Tuning a nanobody against a Mycolicibacterium DUF3562 protein

The target is a DUF3562 domain-containing protein from Mycolicibacterium, possibly just one domain of it.

Target sequence: MGQNNEQARIAQLIERLADAHSDVPSEQITLTVHDVLAGFSGASVREFVPLLVERRVRQQLAQMQPI

Starting nanobody: QVQLQESGGGLVQAGGSLRLSCAASGNISSFYVAGWYRQAPGKERELVASIDNEGDTEYADSVKGRFTISRDNAKNTVYLQMNSLKPEDTAVYYCAALDGDPVYGPGGADSLSLYWGQGTQVTVSS

The two are predicted to dock like this:
């Protein structure tokens, strides 16, 4: 089904973000991605959801402050 | 009404290059997000590449390093530069675009218009 493509794209996104943000625990990357993805649960148009999830997660990670 | 028109498809030998264009006409000022999907015979449609209005991109793993998506907002056009083409890239390529942000947040519903082109054939011979 088309949902399997989205799940694979989300898994790839998590890997990219974890590689790009080695200073953030990978579990936190995963939770943040899934929290943002849940925000799109009402969308019927899904073709670009993983890209839009990634940009929102990057915005949230950029707001995390170093000490 | 928004119309998407693909161009640039054709027959090419393996290792070759093609550049696809997707031009929007009608009542659209710019793409919020746009991209390319492809469908080979007997396979499900799959994302190839997408680009949003801030320049963020996503690529399928099978095309990373070979394909580049770009956009020209003044022309309402999205491009796909396809290099190092392989027979496995043979498919009909469809442009798709959204003119606004999908619904985000609890309890949201959407009425967004997803636009599709008619498709352009890319055939890569060995």

The site is mostly helical. The target's F40, V45, F48, L51 and L52 offer nonpolar surface, with charged R9, E47, R55, R56 and R58 around them. Numbering runs sequentially along each chain and follows no antibody scheme. All structures and binding effects here are computed, not measured. Each design mutates the best binder so far, called the reference, and is compared with it.

Could D56L, L98V and P102L give the binder a tighter hold on the target?

Result: Yes, a tighter hold is predicted, and this design becomes the reference. In the binder's CDR2, position 56 trades a salt bridge to target R58 for packing against target L51, E54, R55 and R58. Long charged side chains have nonpolar stems that leucine can lie against. In CDR3, V98 keeps target F48 but loses V45, while L102 keeps target L52 but loses F40. Any of the mutations could contribute.

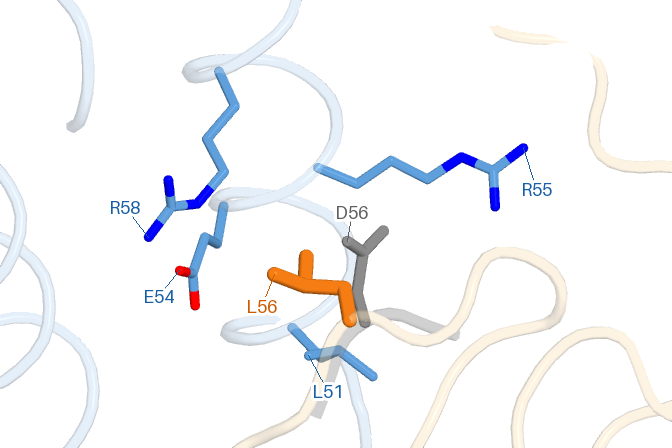
D56L beside target L51, E54, R55 and R58, with the old side chain gray, the new one orange and target residues blue. Here and below, any dashes link polar atoms that lie close in one sampled model; only those that persist from model to model count as bonds in the text.

Is binding to the target worse or better with L112F?

Result: Far worse, by prediction. The binder's L112, in CDR3, only grazes target V45 and L52, and with phenylalanine no reliable pose emerges. The ring may crowd the interface or reshape the loop.

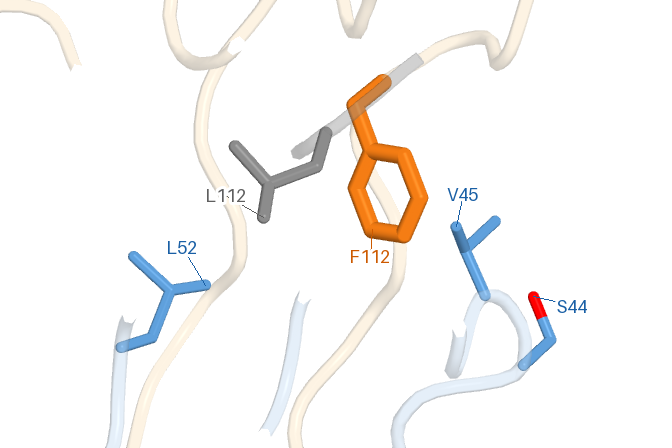
L112F with target S44, V45 and L52.

Does L56D make this binder stickier to the target?

Result: No, it is predicted to be much less sticky. Restoring aspartate removes the leucine that lies across target L51, E54, R55 and R58, and the model cannot place the binder with confidence. This single reversal suggests that nonpolar packing serves better here than charge.

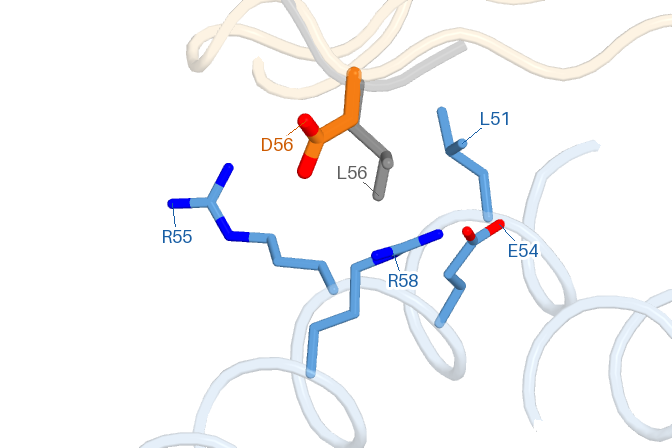
L56D laid onto the reference pose, with target L51, E54, R55 and R58.

Could E54I, Y104W and G108D tighten the binder's hold?

Result: No, the predicted hold stays similar, so the reference stands. Binder I54 still packs against target R55 but cannot form a salt bridge. In CDR3, W104 leaves target V36, F40 and R56 for V45 and L52, and D108 finds no lasting partner. The loop makes a new backbone hydrogen bond to target G39, so gains and losses may cancel.

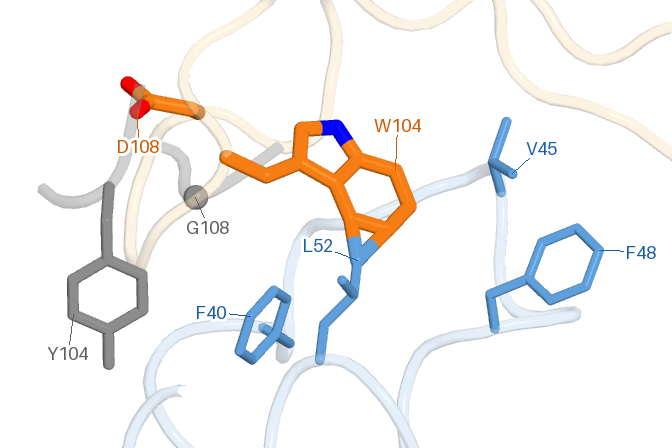
Y104W and G108D with target F40, V45, F48 and L52, the old binder laid onto the new pose.

Is binding worse or better with D52E?

Result: Neither; predicted binding is about unchanged, and the mutation is not kept. The longer CDR2 acid retains the salt bridge to target R55 and reaches target L51, while the binder's E54 loses its grip on R55. Either acid seems to serve at 52.

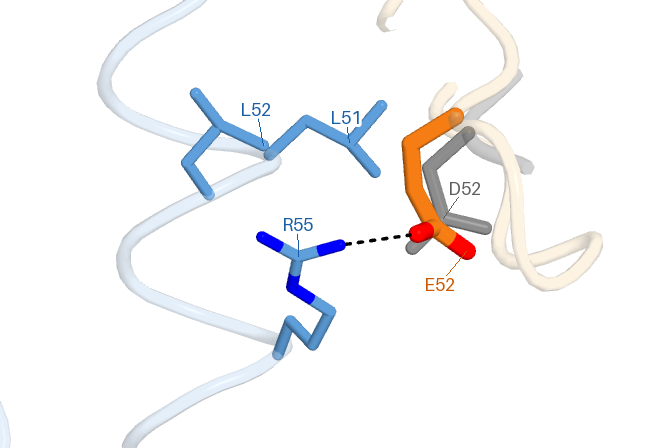
D52E with target L51, L52 and R55.

Do Y32F, E58D and Y104D make the binder stickier?

Result: No, less sticky in the prediction. Binder F32, in CDR1, lacks the hydroxyl that hydrogen-bonds to target R55. The shorter D58 keeps its salt bridge to target R9 but stops packing against it. D104 gains a salt bridge to target R56 and gives up the ring's packing on V36, F40 and R56. The new charge pair apparently cannot offset these losses.

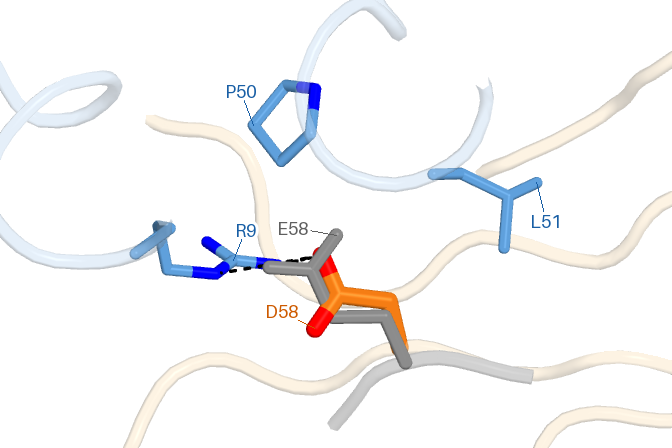
E58D with target R9, P50 and L51.

Could I51Y give the binder a tighter hold?

Result: No, a looser hold is expected. Old and new side chains at this CDR2 position only brush target L51, so the contacts do not explain the loss.

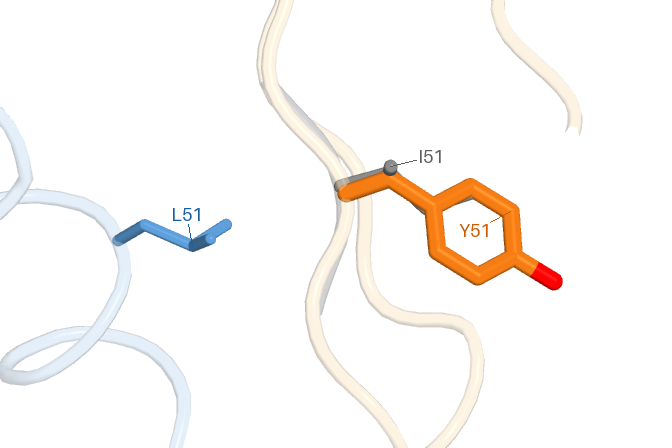
I51Y with target L51.

Is binding worse or better with G35L, S50V and E58G?

Result: Predicted binding is far worse, with no dependable pose. The binder's G35 and S50 are small residues next to target F48, and larger ones may crowd that ring. Glycine at 58 also removes the acid that pairs with target R9. These effects cannot be separated.

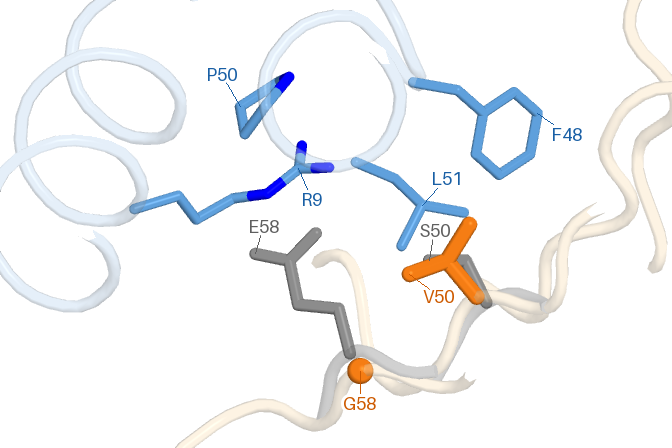
S50V and E58G laid onto the reference pose, with target R9, F48, P50 and L51.

Do L56E, E58Q and L112I make the binder stickier?

Result: No, much less sticky by prediction, and the pose is uncertain. Binder position 56 puts an acid near target E54 where leucine packs in the reference. Neutral Q58 cannot form a salt bridge with target R9, and I112 changes the branching near target V45 and L52. Any of these could be costly.

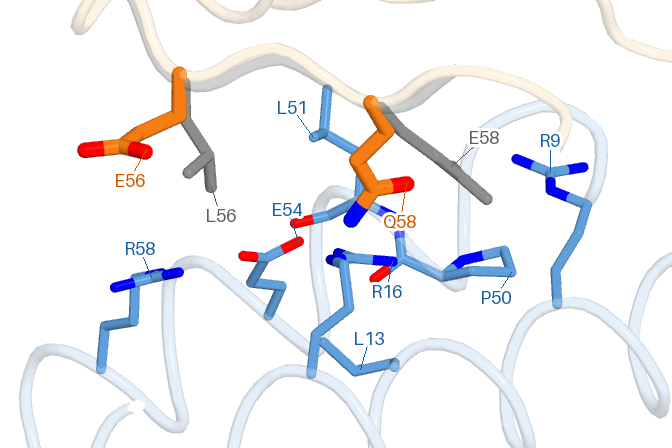
E58Q and L56E laid onto the reference pose, with target R9, L13, R16, P50, L51, E54 and R58.

Could L56V strengthen the hold on the target?

Result: No, the computed hold is far looser. Valine still touches target L51 but falls short of E54, R55 and R58, and new CDR3 hydrogen bonds to target G39 and S44 do not compensate. Binder position 56 appears to need reach as well as nonpolar character.

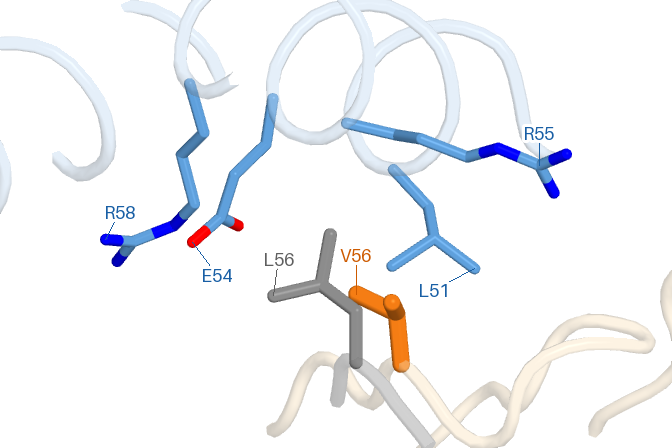
L56V with target L51, E54, R55 and R58.

Is binding worse or better with V33Y, E54D and A109Y?

Result: Far worse in the model, which settles on no clear pose. The binder's V33 sits against target F48 and L52, and its A109 lies near target F40, so either tyrosine may be too bulky. The shorter D54 may also reach target R55 less easily.

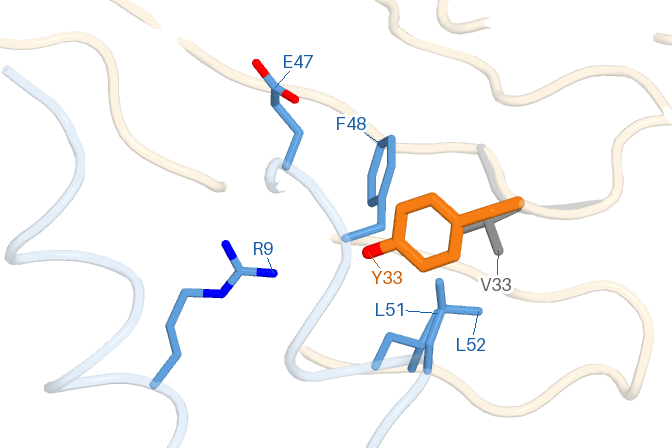
V33Y laid onto the reference pose, with target R9, E47, F48, L51 and L52.

Does V33A make this binder stickier?

Result: Yes, it is predicted to be stickier and becomes the reference. Alanine in CDR1 keeps target F48 and lets go of L52. Elsewhere, binder D52 gains packing on target L51 and binder D110 engages target A43 and S44, although some other contacts fade. A smaller side chain may let the surrounding loops settle better.

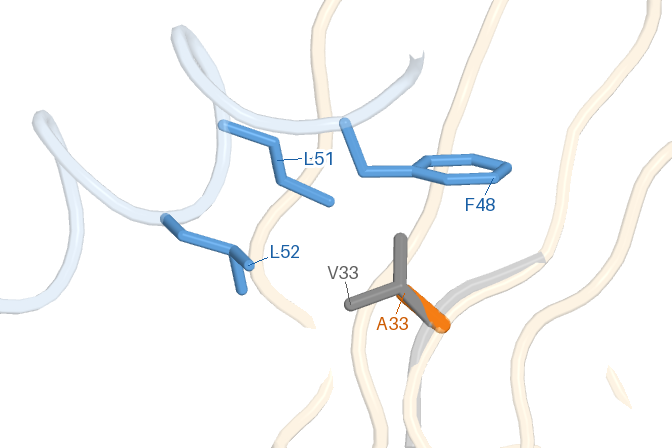
V33A with target F48, L51 and L52.

Could D52G give the binder a tighter hold?

Result: No, the modelled hold is looser. Glycine loses the salt bridge to target R55 and most of the contact with target L51. Since glutamate is tolerated earlier, an acid at binder position 52 seems to be what matters.

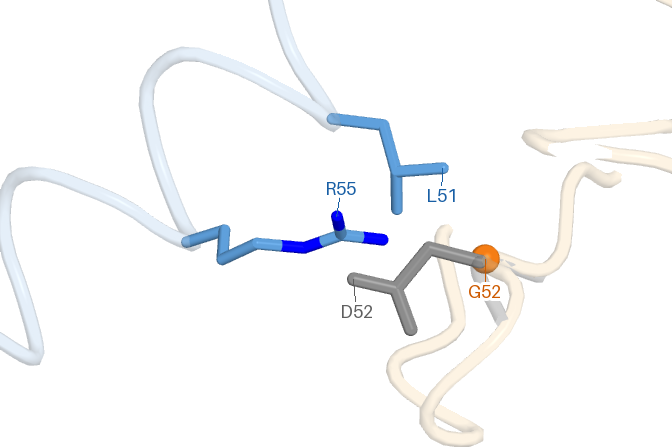
D52G with target L51 and R55.

Is binding worse or better with N53V, L56F and A109L?

Result: The prediction is far worse. Binder V53 cannot make the asparagine's hydrogen bond to target R55. F56 lies on target E54, R55 and R58 but misses L51, and L109 loses the alanine's contact with target F40. Each gives something up, so none can be singled out.

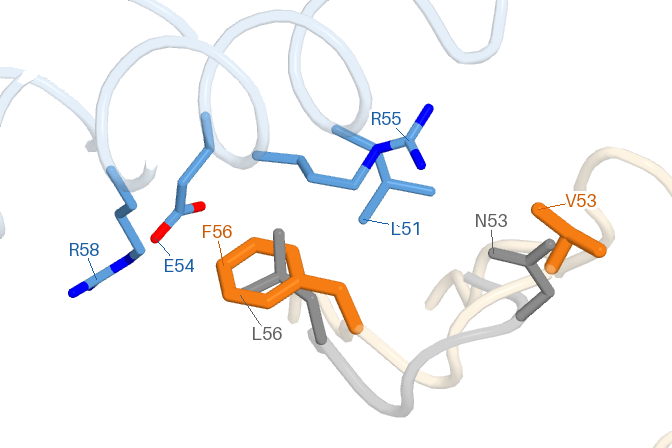
L56F and N53V with target L51, E54, R55 and R58.

Do D52E, Y104L and L114Y make the binder stickier?

Result: No, it is expected to be much less sticky. Binder E52 preserves the salt bridge to target R55. L104 retains target R56 but no longer covers V36, G39 and F40, while Y114 swaps target E47 for F48. Binder Y37 also loses its hydrogen bond to target R9. As D52E alone is neutral in an earlier reference, the CDR3 mutations are the likelier cause.

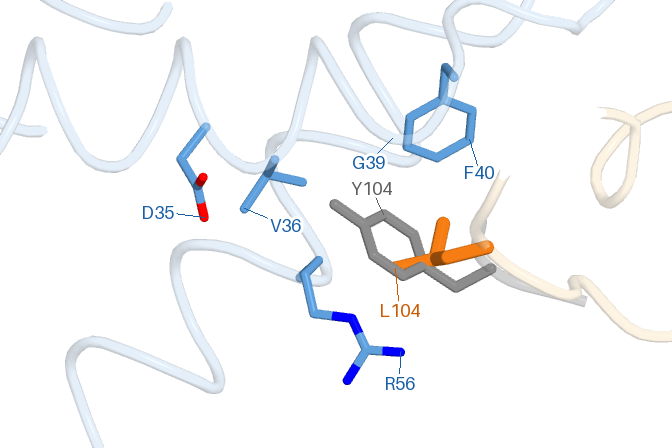
Y104L with target D35, V36, G39, F40 and R56.

Could A34W, D52V and A96F tighten the hold?

Result: No, a far looser hold is predicted, with no trustworthy pose. Large rings replace two binder alanines near target F48, where space is probably limited. V52 also removes an acid that pairs with target R55.

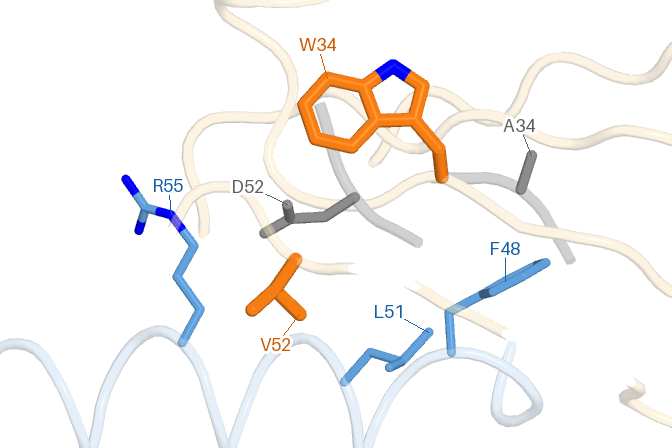
D52V and A34W laid onto the reference pose, with target F48, L51 and R55.

Is binding worse or better with A34F?

Result: Worse, according to the model. The new CDR1 ring has hardly any contact with target F48, just like the alanine. Binder Y32 loses target L52, despite gains elsewhere, so the added bulk may act by shifting its neighbours.

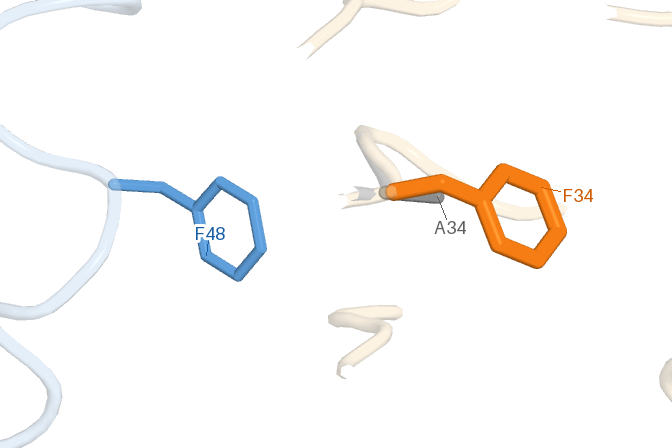
A34F with target F48.

Does G107S make this binder stickier?

Result: No, it is predicted to be about equally sticky, and the reference stays. The CDR3 glycine has no stable target contact and serine only skims target A43, so little changes.

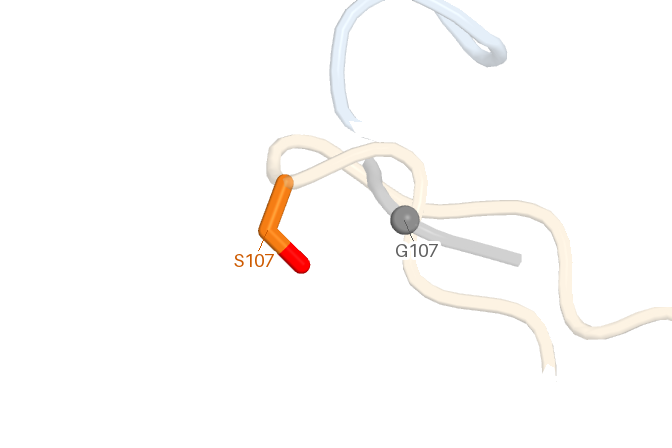
G107S, with the old binder laid onto the new pose and no target residue close enough to draw.

The best design overall carries V33A, D56L, L98V and P102L. It is predicted to bind far better than the start, with a confidently modelled interface.

Final sequence: QVQLQESGGGLVQAGGSLRLSCAASGNISSFYAAGWYRQAPGKERELVASIDNEGLTEYADSVKGRFTISRDNAKNTVYLQMNSLKPEDTAVYYCAAVDGDLVYGPGGADSLSLYWGQGTQVTVSS

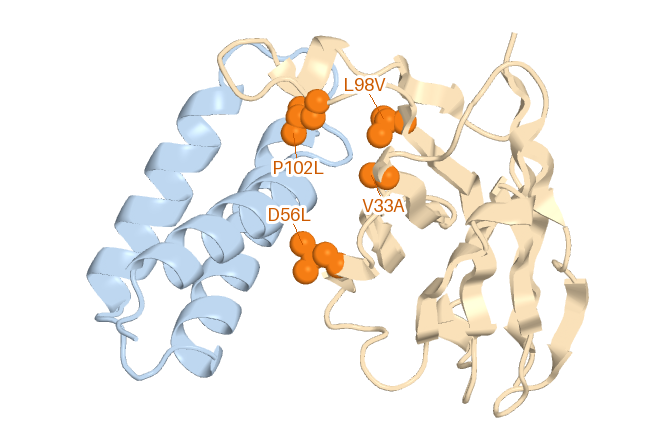
The final complex, with the target pale blue, the binder pale orange and side chains that differ from the start as orange spheres.

For this target, the predictions favor leucine at binder position 56, spanning target L51 and the stems of E54 and R55. Around target R55 they favor an acid at binder 52, and the best design adds hydrogen bonds from Y32 and N53 and a salt bridge from E54. Target R9 is met by the binder's acidic E58 and the hydroxyl of Y37.

Target F48 appears to suit compact partners: binder A33, S50, A96 and V98. In CDR3, binder L102 and Y104 cover target F40 and nearby nonpolar surface, D110 hydrogen-bonds to target S44, and L114 rests on target V45 and E47.

The predictions argue against aspartate or valine at binder 56, against removing the side chain at 52, and against aromatic rings at 34, 51 and 112, even though these positions scarcely meet the target.